# Mutating a minibinder against a polyketide cyclase family protein

A tryptophan, its broad indole ring set on a strand among other hydrophobic side chains, marks the binding site on this target, a protein of the polyketide cyclase / dehydrase and lipid transport family. Helices and loops complete the site, where a 68-residue minibinder is modelled. Every judgment of binding here comes from evaluating predicted structures, so structures and outcomes alike are computed, not measured.

Target sequence: MPKLEYFVPVNASLQTIWDVLLDRIEHPERYMQGIDSFEFLESTEDYAVREILIQGFPLRERITIDERLGEVRYALQDHPLFQGDVYNALIPPAHNDPKALPVVQFRMDWQPLNSEAQSAEAEGAPLLEASLKDAVHYVRDLAEHIEVKKSQANPV

Starting binder: EEFKLSEEREKEIKERHKEIVKFFKRLFKRLSPNLDESEALYFLIPFMLPFLHFLVFPDDIFKEVLED

This is the structural model for those sequences.
């Protein structure tokens, strides 16, 4: 299965973008629909284990936060049909291009655990790729919105 | 205060959402010959999880999959 990824330049500071990526961890209700509740089963500076209840179904993820690499990794835990990771990455601008912007990348690397899951993933892949692009664009648009509001709140 | 997408972006995402709902309804029908609705939805949720991770719109996709 080909891995899904998408990335765009973002006209916002590294800190603004990073804060949005962390907000997706801490407030999944702002980014996902149908959440009944969620809780953190473990929480440290470097990782968390989060459980989300969706229609009574538990979704458990081990979330690794590496600020040095600018990467958040969501690893599925104990899922009956899929194994793998989603990555949210913040890539700083190229140092040899003064016009370069930071880049946000989402990447999905999931493996189906049976033939039915494989067939469903293959059938849904174009829609999943489009949804991935929507999520990346949303992070960009939100980060840029926040950056504009910061400028308006602190005019010089 | 509330962030909002442009009308064109919202329309594009809503159309994609309809396509996703159609896809899950198709999977639901494939699963449901031997299960009741609650059981079939329970098995559908694992397939929906990749999309839930990337869904940006606030609509409740589970309600739409179960409609009709």

The binder's first helix follows the target from Ala120 to His137, forming salt bridges with Glu123 and Asp134. Its second helix and the following loop reach the hydrophobic patch around target Trp110, while its third helix meets target Ile54 and Gln55. Each variant is built on and compared with the incumbent, the best design so far.

## Phe28 to Leu

Changing binder Phe28 to Leu is predicted to be beneficial. Neither side chain at this first-helix position keeps a consistent contact with the target. Elsewhere, binder Phe57 gains a backbone hydrogen bond to target Gln33, so the benefit may be indirect. This variant becomes the incumbent.

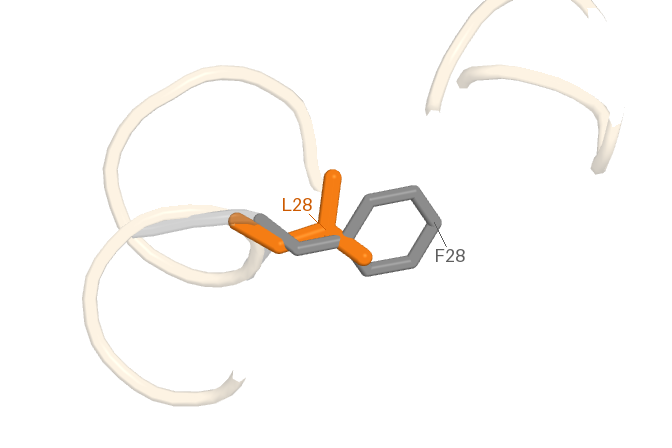
Binder Phe28 to Leu, with the old side chain gray and the new one orange; target residues, blue in close-ups, are too distant to appear here. These views use one predicted model apiece and draw its polar contacts as dashes; only those that persist from model to model count as bonds in the text.

## Ile20 to Val

The mutation of Ile20 to Val, in the binder's first helix, is predicted to be neutral. Isoleucine rests against target Leu127, whereas valine, one carbon smaller, only grazes Leu127 and Ser131. The lost packing apparently matters little, and the incumbent stands.

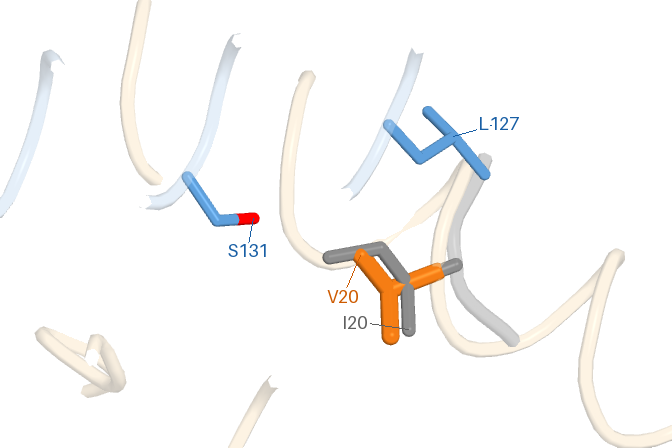
Binder Ile20 to Val beside target Leu127 and Ser131.

## Pro50 to Leu

With Pro50 mutated to Leu in its second helix, the binder is predicted to bind far better. Proline already lies against target Phe82, Met108, Trp110 and Leu128. Leucine keeps these partners and adds Glu121, while binder Phe43 gains packing against target Leu81, Glu116 and Ala117.

Leucine probably fills this hydrophobic hollow more completely, and it restores the backbone NH that proline lacks, which may steady the helix. Leu50 is carried forward.

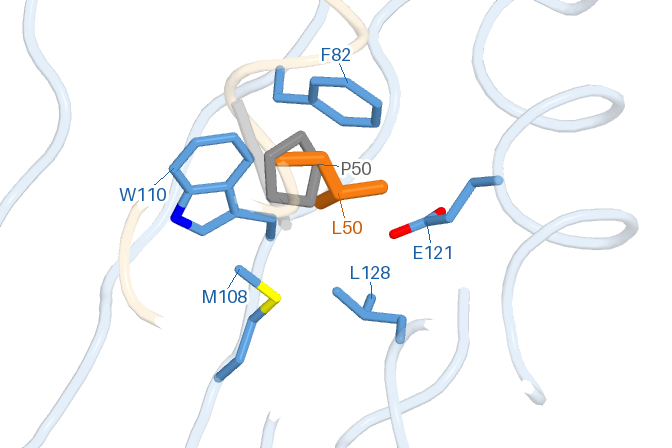
Binder Pro50 to Leu among target Phe82, Met108, Trp110, Glu121 and Leu128.

## Leu55 to Pro

Mutating Leu55 to Pro, in the loop after the binder's second helix, is predicted to be strongly deleterious. Leucine sits against target Gln33, but proline meets Asp134, Ala135 and Tyr138 instead. The exchange of partners suggests that proline's constrained backbone reshapes the loop unfavorably. Leu55 stays.

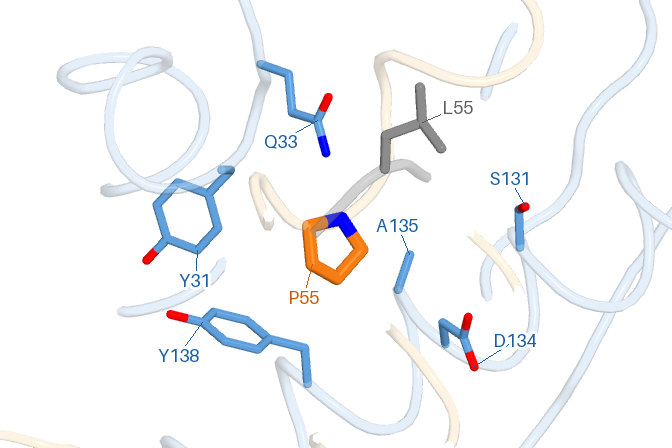
Binder Leu55 to Pro, with target residues including Gln33, Asp134, Ala135 and Tyr138.

## Pro46 to Gln, Leu52 to Ala and Asp59 to Gly

A binder combining Pro46 to Gln, Leu52 to Ala and Asp59 to Gly is predicted to bind better. In the second helix, Gln46 preserves proline's packing against target Phe57, Pro80 and Leu81 and its backbone hydrogen bond to His79. It adds packing and another hydrogen bond with His79, a natural partner for an amide.

Binder Ala52 only brushes target Met32, Ile54 and Leu59, where leucine packs against the first two. Binder loop position 59 skims target Gln33 before and after. Gln46 offers a plausible explanation, but the mutations arrive together and none can take the credit alone. All three enter the incumbent.

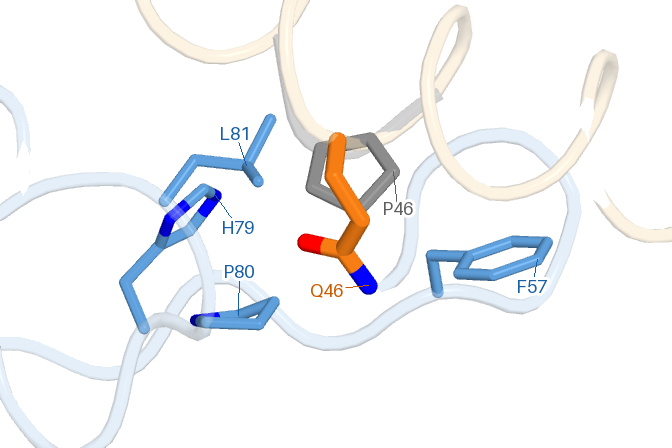
Binder Pro46 to Gln with target Phe57, His79, Pro80 and Leu81.

## Leu55 to Pro on the updated incumbent

In this background, the Leu55 to Pro variant is predicted to bind far worse. Binder Leu55 now both packs against target Gln33 and shares a backbone-to-backbone hydrogen bond with it. Proline loses both interactions and lies against target Asp134 and Ala135. Its rigid ring and missing NH probably suit this backbone pairing poorly, and the variant is dropped.

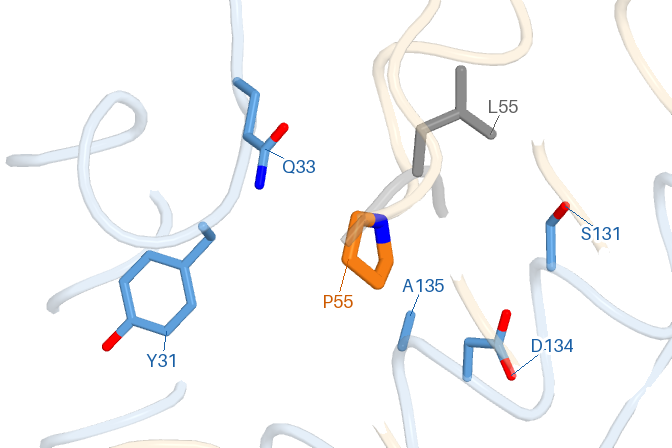
Binder Leu55 to Pro with target Tyr31, Gln33, Ser131, Asp134 and Ala135.

## Glu1 to His

Predicted binding is essentially unchanged when binder Glu1 is mutated to His. The glutamate lightly touches target His145 and Lys149, and the histidine just reaches Leu142. This chain end seems too loosely engaged to matter much, so Glu1 remains.

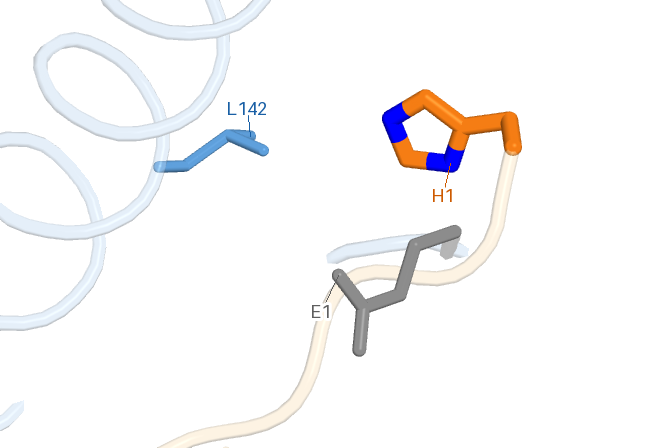
Binder Glu1 to His near target Leu142, with the old binder overlaid on the new pose.

## Phe62 to Ile

Phe62 to Ile, in the binder's third helix, is predicted to be highly deleterious. The phenyl ring spans target Gln33, Ile54 and Gln55, while isoleucine retains only Gln55. Binder His17 also loses its hydrogen bond to Gln33. A shorter, branched side chain seems unable to bridge this surface, and the incumbent keeps Phe62.

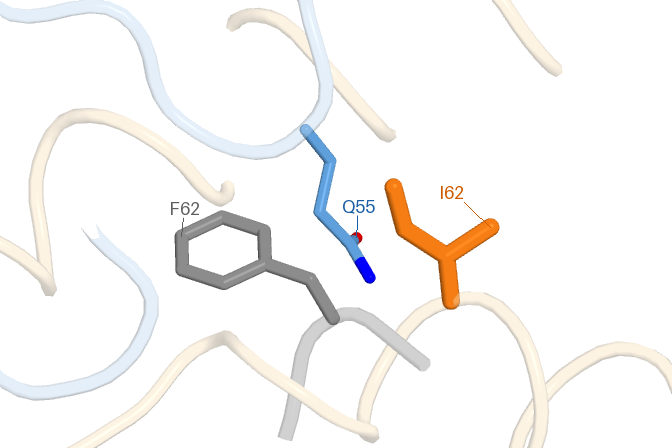
Binder Phe62 to Ile beside target Gln55, with the old binder overlaid on the new pose.

## Phe3 to Tyr, Phe23 to Val and Asp60 to Val

Together, the binder mutations Phe3 to Tyr, Phe23 to Val and Asp60 to Val are predicted to make binding far worse. Tyr3, near the chain's start, keeps the contacts with target Tyr138, Asp141, Leu142 and His145. In the first helix, Val23 holds target Leu127 but gives up Glu123 and Gly124. Loop residue 60 loses its faint contact with target Gln33 and Gly34.

A glycine leaves room on a helix for a partner's flat ring, so losing Phe23 is a reasonable suspect, though this variant does not isolate it. None of the mutations is kept.

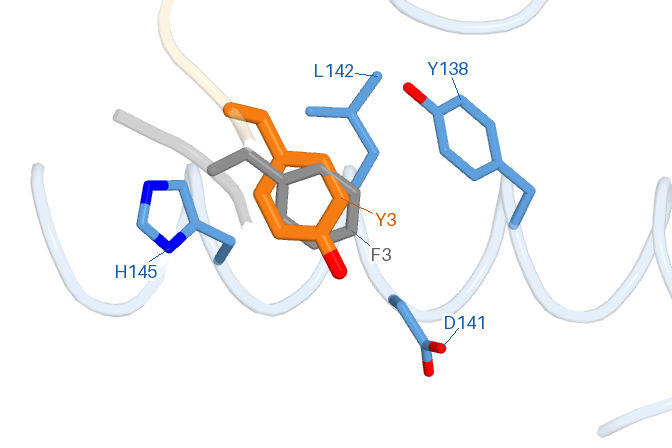
Binder Phe3 to Tyr against target Tyr138, Asp141, Leu142 and His145.

## Leu66 to Tyr

The variant with Leu66 changed to Tyr in the binder's third helix is predicted to bind worse. Both residues lean on target Gln55, so the local contacts do not explain the result. Farther away, binder Gln46 loses packing against target Phe57 and His79, perhaps reflecting a shifted pose. Leu66 is retained.

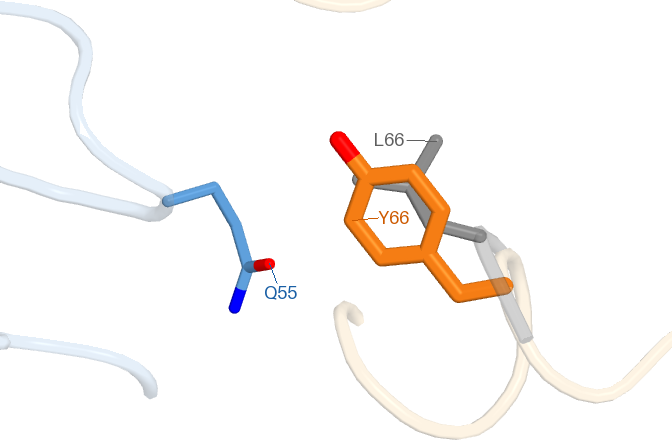
Binder Leu66 to Tyr next to target Gln55.

## Glu12 to Ile

A neutral effect is predicted for Glu12 to Ile in the binder's first helix. Glutamate has no lasting target contact, and isoleucine only grazes target Asp134, against which binder Arg16 no longer packs. The position looks peripheral, and the incumbent is unchanged.

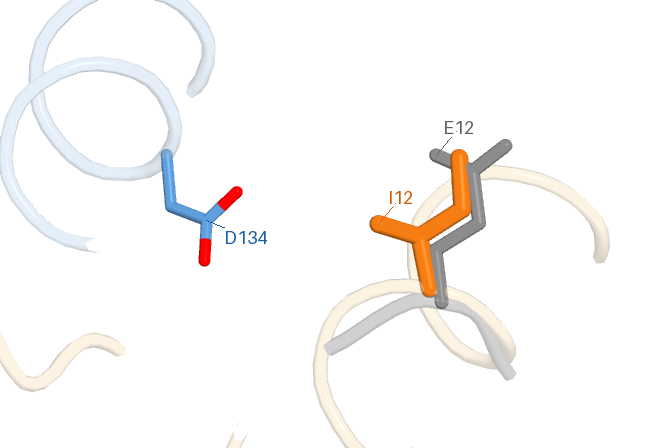
Binder Glu12 to Ile near target Asp134.

## Phe62 to Met

When Phe62 is mutated to Met, the binder is predicted to bind much worse. The ring's packing against target Gln33, Ile54 and Gln55 dwindles to a glancing contact with Gln55. Since methionine and isoleucine are both hydrophobic, the ring's breadth and rigidity are probably what count here. The mutation is discarded.

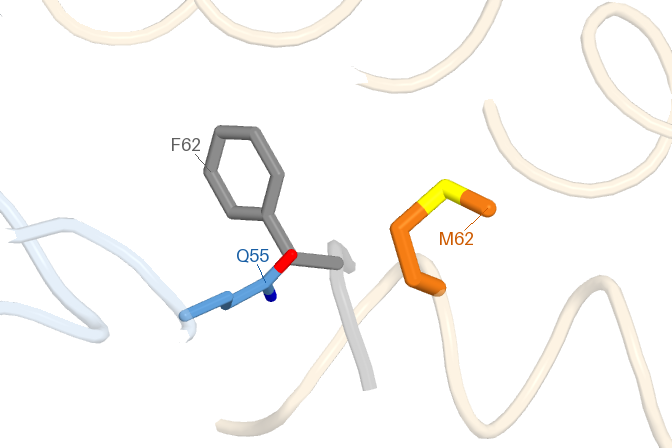
Binder Phe62 to Met beside target Gln55, with the old binder overlaid on the new pose.

## Glu1 to His, Leu55 to Pro and Phe62 to Ile

Combining Glu1 to His, Leu55 to Pro and Phe62 to Ile in the binder is predicted to be strongly deleterious. His1 just reaches target Arg30, Pro55 trades target Gln33 for Asp134, Ala135 and Tyr138, and Ile62 holds only target Gln55. The single variants point to the latter two mutations as the likely causes, both removing contacts with Gln33. The incumbent stands.

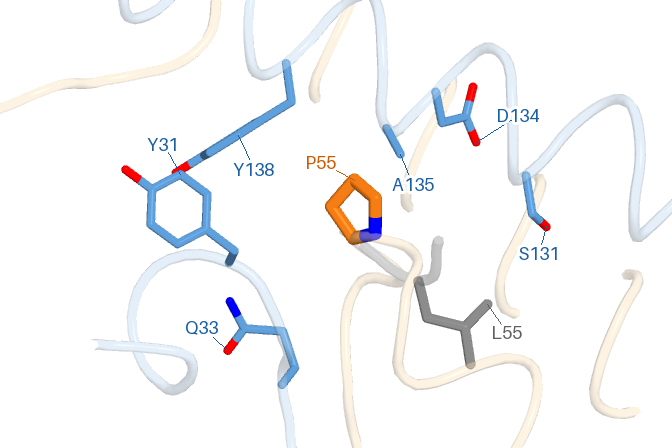
Binder Leu55 to Pro in the combined variant, with target residues including Gln33, Asp134, Ala135 and Tyr138.

## Glu19 to Asp

Shortening binder Glu19 to Asp is predicted to make little difference. Both side chains at this first-helix position carry a negative charge and only skim target Leu127, leaving the interface much the same. Glu19 stays.

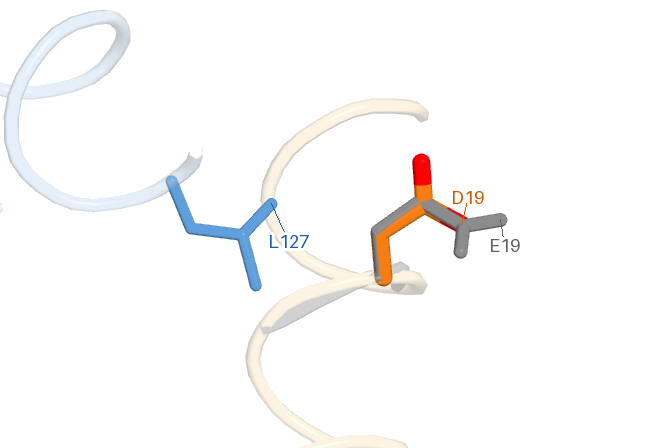
Binder Glu19 to Asp near target Leu127.

## Tyr42 to Asp

Tyr42 to Asp, in the binder's second helix, is predicted to be neutral. Tyrosine covers target Phe57 and Pro80, while aspartate contacts only Phe57. Tolerance of such a large chemical change suggests that this ring contributes little. The variant is not adopted.

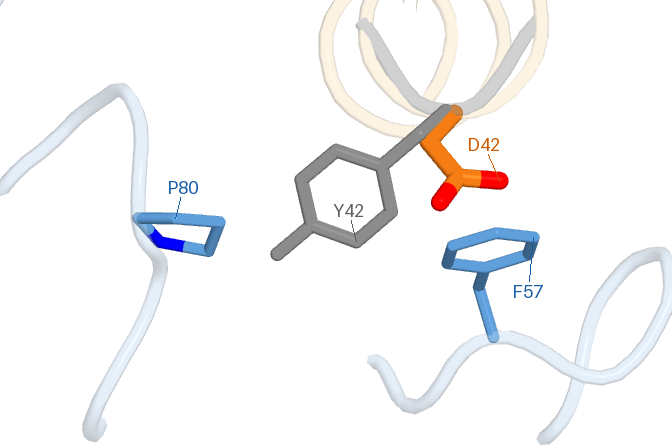
Binder Tyr42 to Asp with target Phe57 and Pro80.

## Ala52 to Gly

Far worse binding is predicted for Ala52 to Gly, at the end of the binder's second helix. Alanine lightly touches target Met32, Ile54 and Leu59, and glycine brushes only Met32. Binder Gln46 also loses packing against target Phe57 and His79, as does binder Leu50 against target Met108. Glycine's flexibility may loosen the helix that positions these side chains. Ala52 is kept.

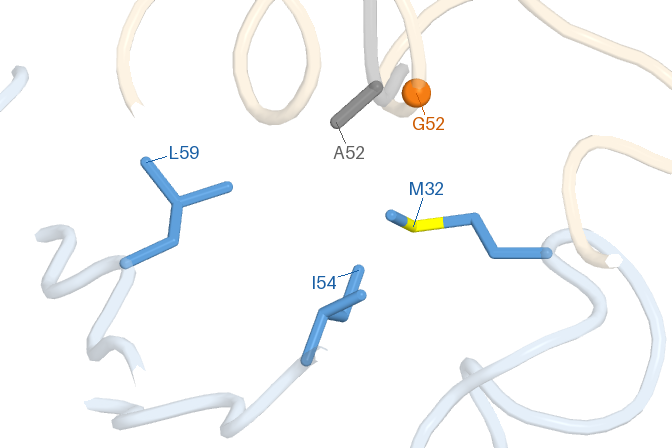
Binder Ala52 to Gly with target Met32, Ile54 and Leu59.

## The resulting design

The best design carries Phe28 to Leu, Pro46 to Gln, Pro50 to Leu, Leu52 to Ala and Asp59 to Gly. It is predicted to bind far better than the start, and its interface is modelled with confidence.

Final binder: EEFKLSEEREKEIKERHKEIVKFFKRLLKRLSPNLDESEALYFLIQFMLLFAHFLVFPGDIFKEVLED

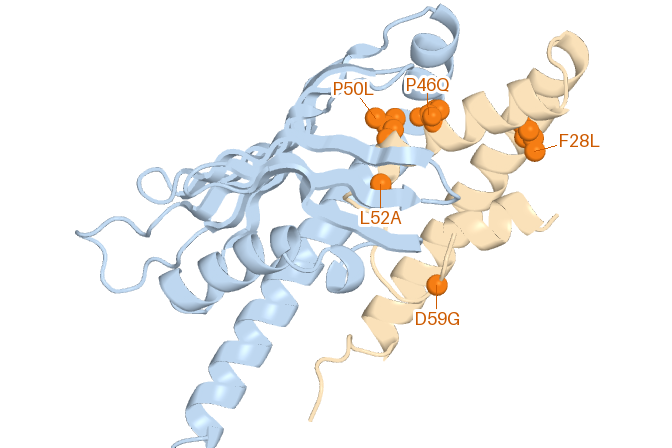
The whole final complex, with the target pale blue, the binder pale orange and side chains that differ from the start as orange spheres.

## What this target wants from a binder

The predictions favor a hydrophobic center, with leucine at binder position 50 against target Trp110 and its neighbors, flanked by binder Phe47, Phe51 and Phe54. Glutamine at 46 offers a hydrogen bond to target His79, although its separate value is untested. Along the target's helices, the model places binder Phe3 and Phe23 for packing, and Arg16, Arg26 and Arg30 opposite acidic residues. Binder positions 1, 12, 19, 20 and 42 tolerate the substitutions tried, without predicted gain.

Around target Gln33, the predictions favor leucine at binder position 55, with its backbone free to pair, and phenylalanine at 62, reaching across to target Ile54 and Gln55. They also prefer leucine to phenylalanine at 28 and to tyrosine at 66. They weigh heavily against proline at 55, isoleucine or methionine at 62, and glycine at 52.